Mutating an antibody Fv against a bacterial dehydratase

A phenylalanine on a loop of bacterial beta-hydroxyacyl-ACP dehydratase presents its ring to our antibody, beside a helix of largely hydrophobic residues and a neighbouring strand. Every structure and binding outcome here is a computer model's prediction, with no measurement behind it.

Target: MTEYWQDLKLEGKETSGRLVAKALFAPKSLWFSGHFPGYPIVPGVALLYLVAEVLRRGEAEGDRMTVESIRRVRFRQPVRPGDSLTVLVSTEEGGRDGAYLFRLLSGEETVCTGSVLARLDRSVDAR

Starting Fv: VH: EVKLQESGPGLVAPSQSLSITCTVSGFSLTSYGVNWVRQPPGKGLEWLGMIGSGGGTAYNSALKSRLSISKDNSKSQVFLKMNSLQTDDTARYYCARDLYEESGGALDYWGQGTSVTVSS VL: DIELTQSPASLAVSLGQRATISCRASKSVGPLSGVLVFWYQQKPGQPPKLLIYLLTNRASGVPDRFWGSGSGTDFTLNIHPVEEEDAATYYCQHFYKPLITFGAGTKLEIK

Computed backbone of the complex, before any changes:
Amino acid sequence: MTEYWQDLKLEGKETSGRLVAKALFAPKSLWFSGHFPGYPIVPGVALLYLVAEVLRRGEAEGDRMTVESIRRVRFRQPVRPGDSLTVLVSTEEGGRDGAYLFRLLSGEETVCTGSVLARLDRSVDAR
Amino acid sequence: EVKLQESGPGLVAPSQSLSITCTVSGFSLTSYGVNWVRQPPGKGLEWLGMIGSGGGTAYNSALKSRLSISKDNSKSQVFLKMNSLQTDDTARYYCARDLYEESGGALDYWGQGTSVTVSS
Amino acid sequence: DIELTQSPASLAVSLGQRATISCRASKSVGPLSGVLVFWYQQKPGQPPKLLIYLLTNRASGVPDRFWGSGSGTDFTLNIHPVEEEDAATYYCQHFYKPLITFGAGTKLEIK
């Protein structure tokens, strides 16, 4: 249906358990389907969708995880289509199961931070 | 302090066009998106559209053919234009800032709104 | 598009009691559909005020007697204990790429 990013590559999982991915948003992605004249900015919510996808691809049983809450989101710098992003997702130290911290970088600059609580979907089919 | 203030014509005849200006202060239109929302008397909220910090726009699909949103960053103004007004376009029109810079749907600051009546 | 159904349309609650306002989305649209939910409070003659963002987060200055919860397509705003100043109309809102949808509103009265 919808592709919100281009070239999302999961680089792997560090020994600490931290997920590392690279991504960018294509200029013609569905986020810009309203035809943005000039140089559009990637919506902040699109960055949150990217974090959710990194969790889905990078965690065991990630395709059965549902994001339950997102907290302490901070956007520090705008992101433009074509900017190369590094996505870092780690378990929250001392946190409950399914608690993650995320940080998005453009080069060495932080563009977005926050935390995610994700719940494993235990439907009948998932047993 | 973050402020938004709408200014509009008040009374408009049917079939005419509506122009409303949202003047902002306390933040830059290059850093935050602005949304337009209307509320008919005694009724609920209806999202009309938005203009992002980078100038991109999106509109309510039912109204898209009649709406145009633009801005002037240097004047700190956002403009709503709506064509072919009918009496059911009578409402209070608000502009509101998007908390997540470009668009994330959290409207954290609102203007007081401007009342528009469509009547002959 | 997503439709939001709020219920009840109105309710009357005694001081100190709990008010629960429901909001249901017509469908789920991706992994964040259940968290891109927002609540607004609107008192007569005033613009709406952001109350809850991202399902569970209180906006600045909002007391902790307000909280949001939900999962899937079913969302709630809770107020406990209800105070006199809480008499208002409450709107839920959903965001889906880049569209914003509001529920029809729920009027809370203090009896």
């Amino acid at each position: 249906m919808t592709e919100y990013w281009q070239d999302l590559k999961l680089e792997g999982k560090e020994t600490s358990g931290r997920l590392v991915a690279k991504a960018l948003f294509a200029p013609k992605s569905l986020w810009f389907s309203g035809h943005f004249p000039g140089y559009p900015i990637v919506p902040g919510v699109a960055l949150l969708y990217l974090v959710a996808e990194v969790l889905r691809r990078g965690e065991a049983e990630g395709d059965r995880m549902t994001v339950e809450s997102i907290r302490r989101v901070r956007f520090r710098q705008p992101v433009r289509p074509g900017d190369s992003l590094t996505v870092l997702v780690s378990t929250e130290e001392g946190g409950r199961d399914g608690a993650y911290l995320f940080r998005l970088l453009s080069g060495e600059e932080t563009v977005c931070t926050g935390s995610v609580l994700a719940r494993l979907d235990r439907s009948v089919d998932a047993r | 302090e973050v402020k938004l203030q709408e200014s509009g014509p008040g009374l408009v005849a049917p079939s005419q066009s509506l122009s409303i200006t949202c003047t902002v202060s306390g933040f830059s239109l290059t850093s935050y998106g602005v949304n337009w929302v209307r509320q008919p008397p005694g009724k609920g909220l209806e999202w009309l559209g938005m203009i992002g910090s980078g100038g991109g726009t999106a509109y309510n699909s039912a109204l898209k053919s009649r709406l145009s949103i633009s801005k002037d960053n240097s004047k700190s103004q956002v403009f709503l234009k709506m064509n072919s007004l009918q009496t059911d376009d009578t409402a209070r029109y608000y502009c509101a800032r998007d908390l997540y810079e470009e668009s994330g749907g959290a409207l954290d600051y609102w203007g007081q709104g401007t009342s528009v009546t469509v009547s002959s | 598009d997503i439709e939001l159904t709020q219920s009840p349309a109105s309710l009357a609650v005694s001081l100190g009691q709990r008010a629960t306002i429901s909001c249901r989305a017509s469908k789920s649209v991706g992994p964040l559909s259940g968290v891109l939910v927002f609540w607004y409070q609107q008192k007569p003659g005033q613009p709406p005020k952001l109350l809850i963002y991202l399902l569970t987060n209180r906006a600045s200055g909002v007391p902790d007697r307000f909280w949001g919860s939900g999962s899937g397509t079913d969302f709630t705003l809770n107020i406990h204990p209800v105070e006199e100043e809480d008499a208002a109309t409450y709107y839920c809102q959903h965001f889906y790429k880049p569209l914003i949808t509001f529920g029809a509103g729920t009027k809370l009265e203090i009896k």

H: and L: mark the antibody's heavy and light chains, each numbered sequentially, and residues without a prefix belong to the target. Each variant is compared with the baseline, the best design so far.

At the start, H:Y100 lies against that phenylalanine, F75, while H:E102 rests on I41 and P43. The light chain covers the helix residues V45, L48 and Y49 and the strand from V67 to R71.

We begin with H:G52->F in CDR-H2 and H:E102->Y in CDR-H3, and predicted binding is stronger. H:F52 reaches P43, where glycine made no steady contact. As the pose shifts, H:Y102 packs against V45 and F75 and forms backbone hydrogen bonds with G44 and V45. Rings plausibly suit this nonpolar surface better than a bare backbone and a carboxylate, though we cannot divide the credit. Both mutations enter the baseline.

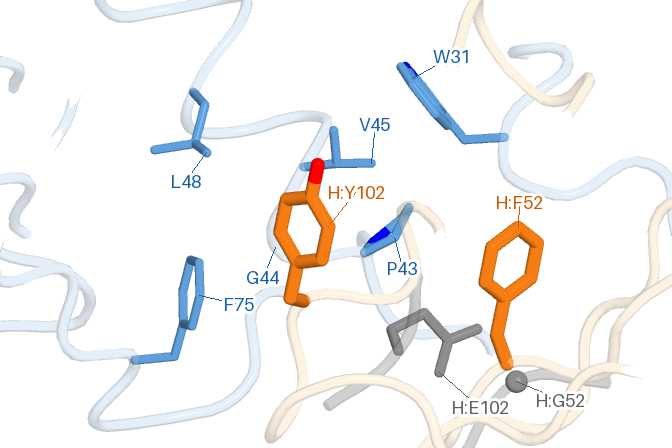
H:E102->Y and H:G52->F near P43, G44, V45 and F75, with old side chains gray, new ones orange and target residues blue. Throughout, dashed lines are the polar contacts of just the one model drawn; the text follows the consensus of the predictions, so the two can differ.

With H:Y102->G and, in CDR-L3, L:K97->G, predicted affinity falls sharply. The tyrosine's packing and backbone bonds disappear, leaving a glycine that grazes I41. The lysine had lain against Y4, W5, W31 and Y49, whereas its replacement only brushes W31. The pose moves, and either loss could be responsible. The baseline stays.

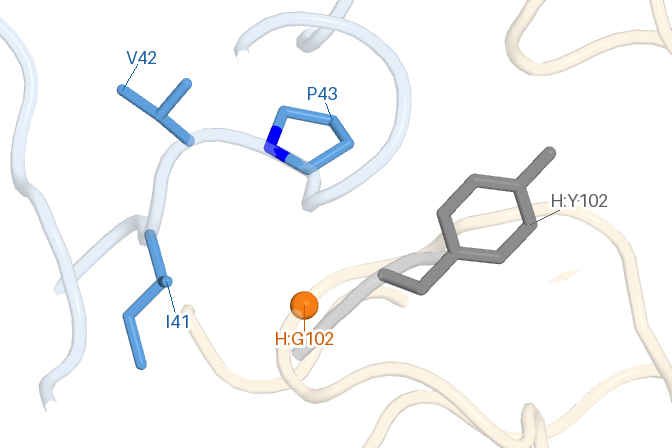
H:Y102->G beside I41, V42 and P43.

Pairing H:G54->P in CDR-H2 with L:L36->R in CDR-L1 is predicted to impair binding severely. Before, the glycine skimmed G38, Y39 and I41, and the leucine packed against V45 and Y49. The variant cannot be placed with confidence, so its contacts are unknown. Proline may strain the loop, or arginine may put a charge against a hydrophobic patch. Neither is kept.

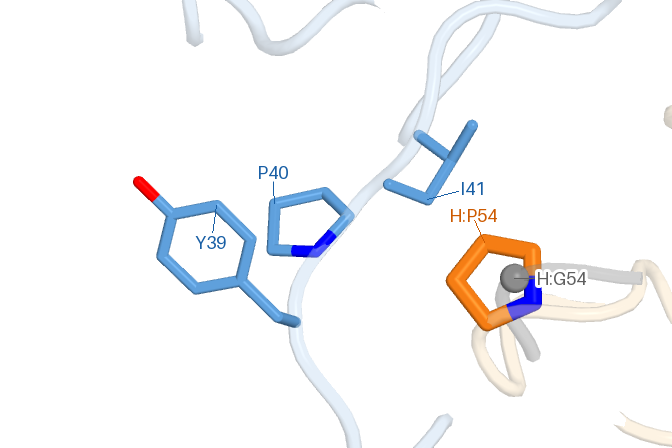
H:G54->P, laid onto the baseline pose, near Y39, P40 and I41.

Next comes H:G105->F in CDR-H3, and predicted affinity rises. The glycine had no steady partner, but the ring meets G44, V45, L48 and F75, apparently filling a nonpolar space between helix and loop. The pose adjusts: H:Y100 adds V73, while H:Y102 gives up F75 and its backbone bond to V45 and settles against R76 and Q77. This mutation joins the baseline.

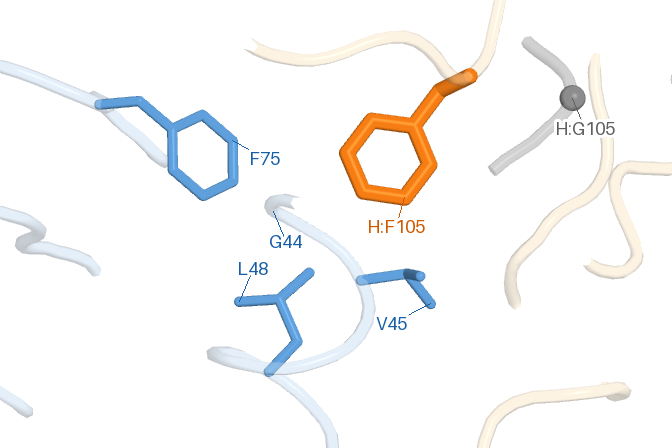
H:G105->F among G44, V45, L48 and F75.

For H:F52->V together with H:Y102->N, predicted binding is weaker. Valine keeps the ring's current partner, F36, and adds Y39. Asparagine leaves the tyrosine's place on R76, Q77 and P78, touching I41 and hydrogen bonding with Y39 and G44 instead. Those bonds may not repay the lost aromatic packing, although the two mutations are not separated. Both rings stay.

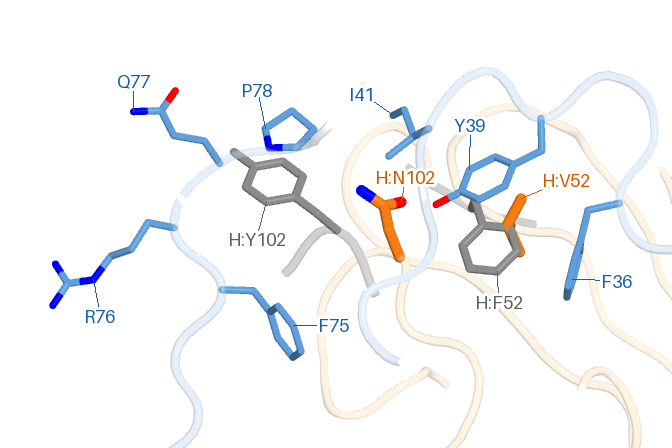
H:Y102->N and H:F52->V with F36, Y39, I41 and the loop from F75 to P78.

L:V37->L in CDR-L1 leaves predicted binding about the same. Neither side chain touches the target steadily, so the extra carbon has no evident partner. The baseline keeps valine.

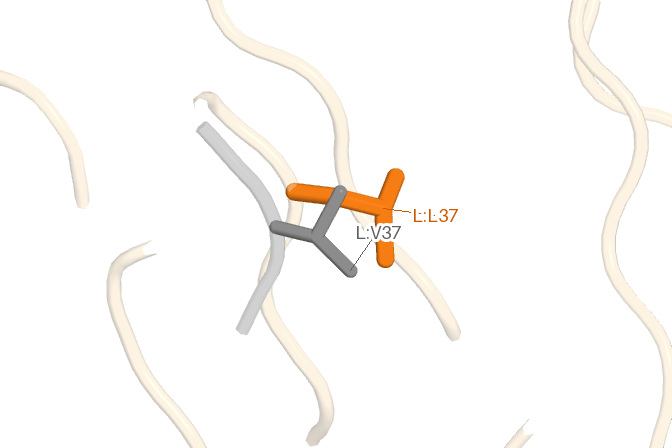
L:V37->L, with no target residue close enough to be drawn.

Adding a hydroxyl through H:F105->Y is predicted to impair binding. Of the phenylalanine's partners, G44, V45, L48 and F75, tyrosine retains only V45. The space probably has too little room or too little polarity for a hydroxyl, which costs energy to bury without a hydrogen bond. Phenylalanine remains.

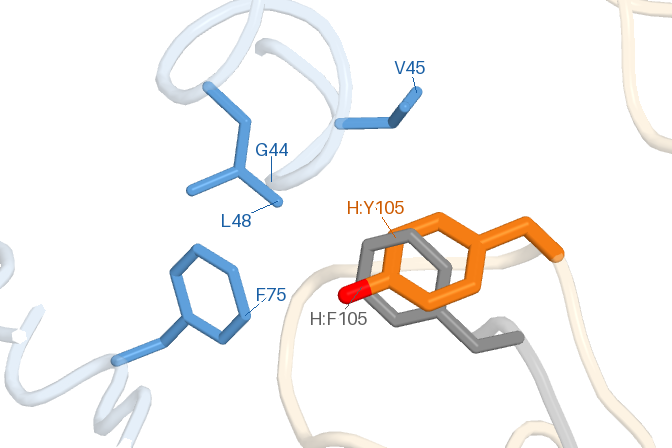
H:F105->Y beside G44, V45, L48 and F75.

After L:P98->L in CDR-L3, predicted affinity holds roughly steady. Proline rests on the target's H35, and leucine reaches P43 instead. One contact seems to be traded for another of similar worth, and the mutation is set aside.

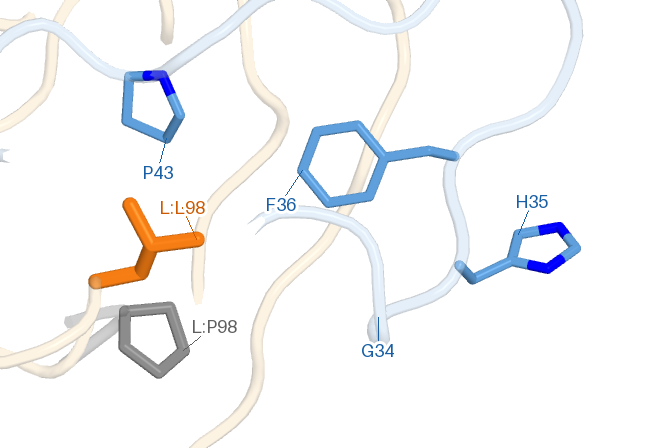
L:P98->L near the target's H35, F36 and P43.

Reversing a charge with H:D108->K in CDR-H3 makes little difference to predicted binding. Neither residue has a steady target contact, and the small rearrangements elsewhere, such as H:F52 moving from F36 to P43, bring no net benefit. Aspartate is retained.

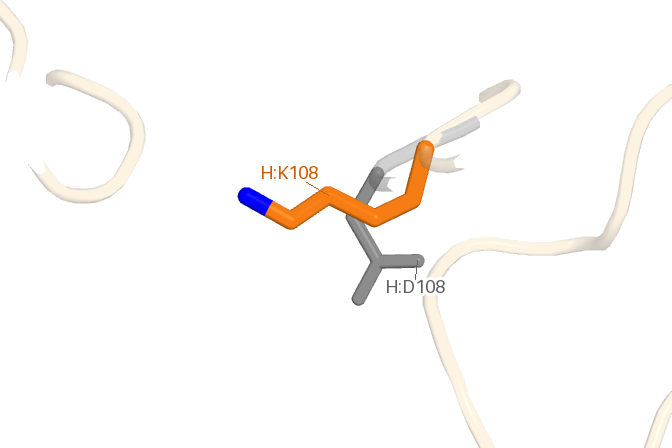
H:D108->K, with no target residue near enough to show.

With L:P98->S, predicted affinity is essentially unchanged. Serine loses the proline's contact with the target's H35 and gains no other, suggesting that this contact contributes little. The baseline is unaltered.

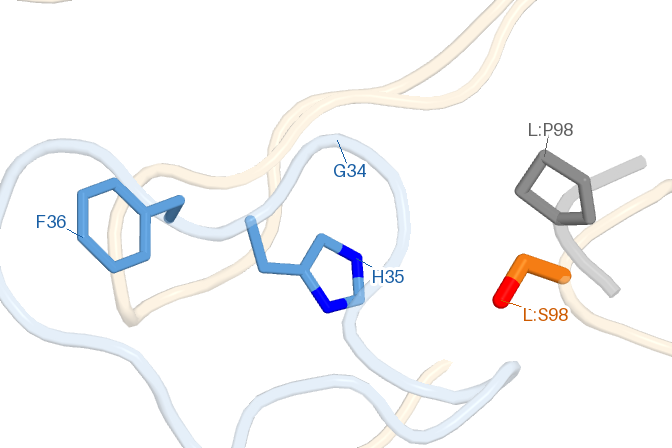
L:P98->S next to the target's G34, H35 and F36.

Combining H:Y100->K in CDR-H3 with L:P31->T in CDR-L1 makes predicted binding much weaker. Lysine still reaches F75 but loses V73, and threonine meets A52 where proline met Y49. H:S103 also loses its hydrogen bond to the G44 backbone. A charge beside F75 could be costly, as could losing proline's hold on the loop's shape. Both mutations are dropped.

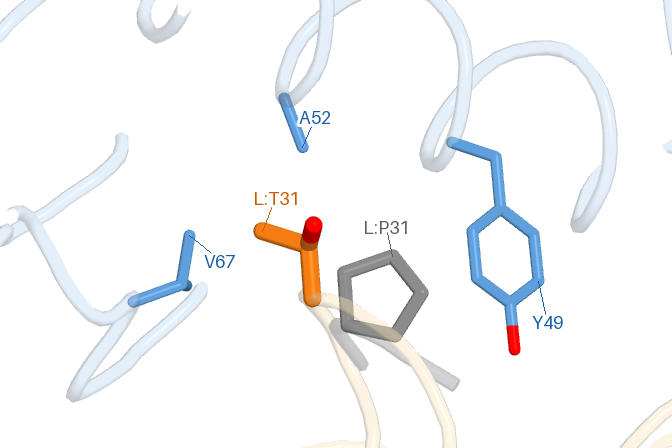
L:P31->T near Y49, A52 and V67.

Under H:Y100->F alone, predicted binding hardly moves. The ring stays on F75 and lets go of V73, so both the hydroxyl and the V73 contact appear dispensable. Losing V73 is therefore unlikely to explain the previous variant by itself. Tyrosine stays in the baseline.

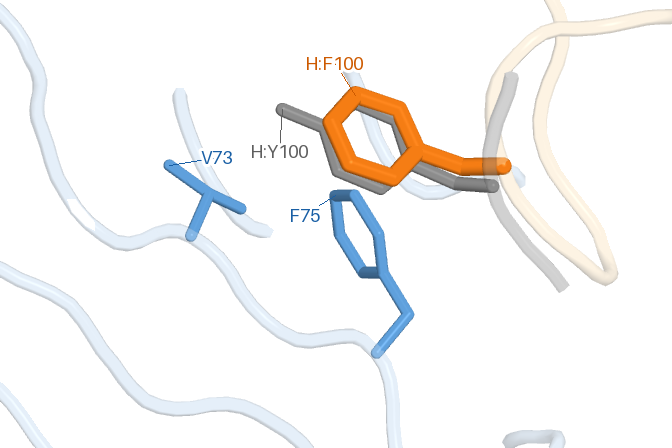
H:Y100->F with V73 and F75.

Taken singly, L:K97->G has little effect on predicted affinity. Lysine's packing against W31 gives way to a faint touch on V45, and the mutation is not adopted. This points toward H:Y102->G as the cause of the earlier double-glycine loss, though the lysine had more partners in that older baseline.

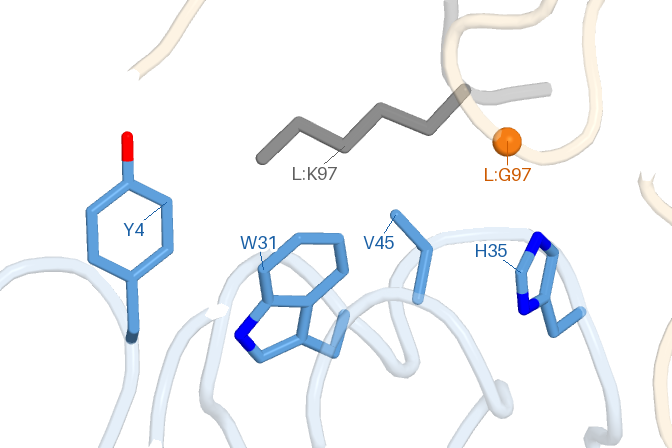
L:K97->G with the target's Y4, W31, H35 and V45.

H:G56->Y in CDR-H2 plus H:Y100->F gives about the same predicted binding. The new tyrosine, replacing a glycine with no steady contact, only skims the target's S33 and H35. H:F100 again holds F75 without V73. An added ring seems to offer little when it cannot settle against a surface, and neither mutation is carried forward.

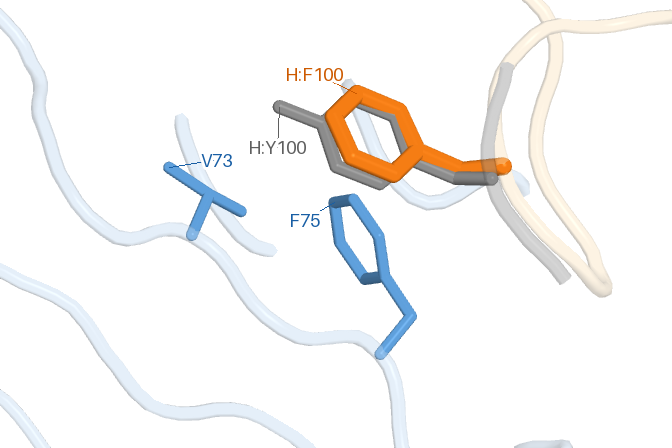
H:Y100->F beside V73 and F75.

Predicted affinity falls steeply with L:L55->V in CDR-L2 and L:F95->P in CDR-L3. The leucine only grazed E68, and valine has no steady contact. The phenylalanine packed against V45, which proline scarcely reaches. The pose shifts and L:K97 leaves W31. Losing the ring or distorting CDR-L3 looks the likelier cause, but neither mutation is tested alone. The baseline stands.

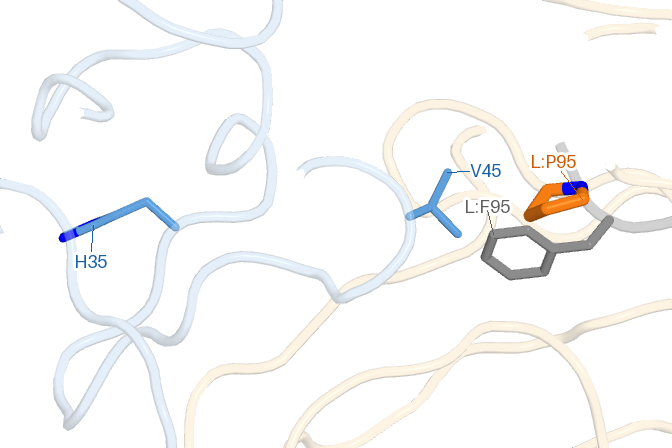
L:F95->P near the target's H35 and V45.

When L:V37->L is joined by L:P98->G, predicted binding stays level. L:L37 remains without a steady partner, and glycine gives up the target's H35 just as serine did. L:P98 thus appears tolerant of quite different replacements, though neither mutation is taken up.

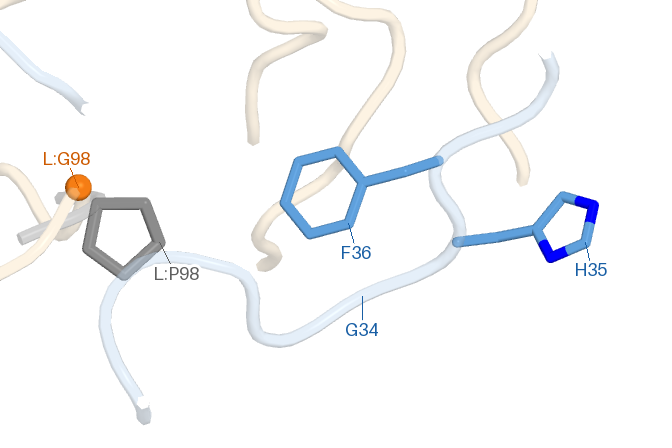
L:P98->G beside the target's G34, H35 and F36.

H:S53->R in CDR-H2 is predicted to impair binding. Arginine packs against I41, which serine only brushed, but H:Y102 loses R76, H:F105 loses G44, and H:S103 loses its bond to the G44 backbone. The long, charged side chain may unsettle CDR-H3 at a cost greater than its new contact is worth. Serine is kept.

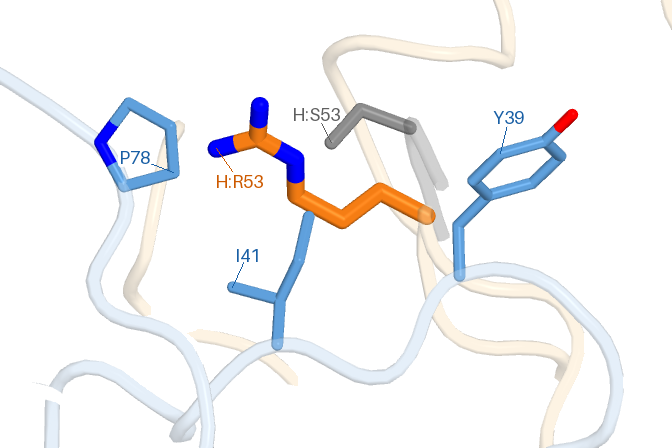
H:S53->R near Y39, I41 and P78.

The best design overall carries H:G52->F, H:E102->Y and H:G105->F, with the light chain unchanged. Its predicted binding is far stronger than that of the starting Fv, and its interface is modelled with confidence.

Final Fv: VH: EVKLQESGPGLVAPSQSLSITCTVSGFSLTSYGVNWVRQPPGKGLEWLGMIFSGGGTAYNSALKSRLSISKDNSKSQVFLKMNSLQTDDTARYYCARDLYEYSGFALDYWGQGTSVTVSS VL: DIELTQSPASLAVSLGQRATISCRASKSVGPLSGVLVFWYQQKPGQPPKLLIYLLTNRASGVPDRFWGSGSGTDFTLNIHPVEEEDAATYYCQHFYKPLITFGAGTKLEIK

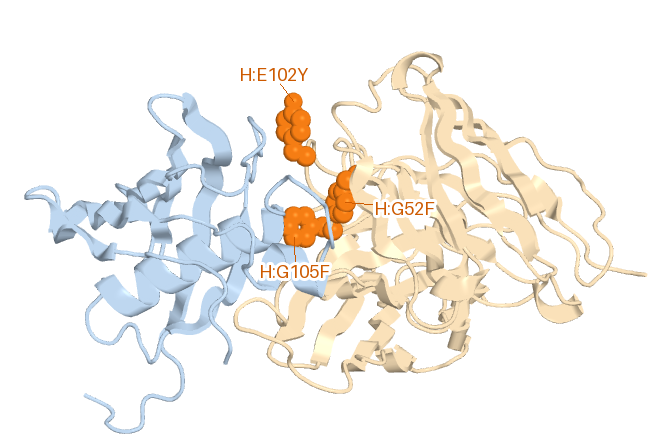
The final complex, with the target pale blue, the binder pale orange and the side chains that differ from the start as orange spheres.

Against this target, the predictions favor aromatic side chains that reach the nonpolar surface around V45 and F75. The clearest case is H:F105, between G44, V45, L48 and F75, where phenylalanine outperforms both glycine and tyrosine. H:Y102 along R76 to P78 and H:F52 on F36 are favored as a pair, and H:Y100 can be tyrosine or phenylalanine against F75. H:S103 adds a hydrogen bond to the G44 backbone.

In the light chain, the modelled interface uses hydrophobic residues: L:F95 on V45, L:P31 on Y49, and L:L32 and L:V35 on V67 and I70. L:N57 hydrogen bonds to the I70 backbone. Of these, only L:F95 and L:P31 are mutated, and never alone. The replacements tried at L:V37, L:K97, L:P98 and H:D108 make little predicted difference by themselves.

The predictions argue against a hydroxyl on H:F105 and an arginine in place of H:S53. With less certainty, because the evidence comes from paired mutations, they also disfavor shrinking H:Y102, putting positive charges in place of H:Y100 or L:L36, removing the proline at L:P31, and introducing proline at H:G54 or L:F95.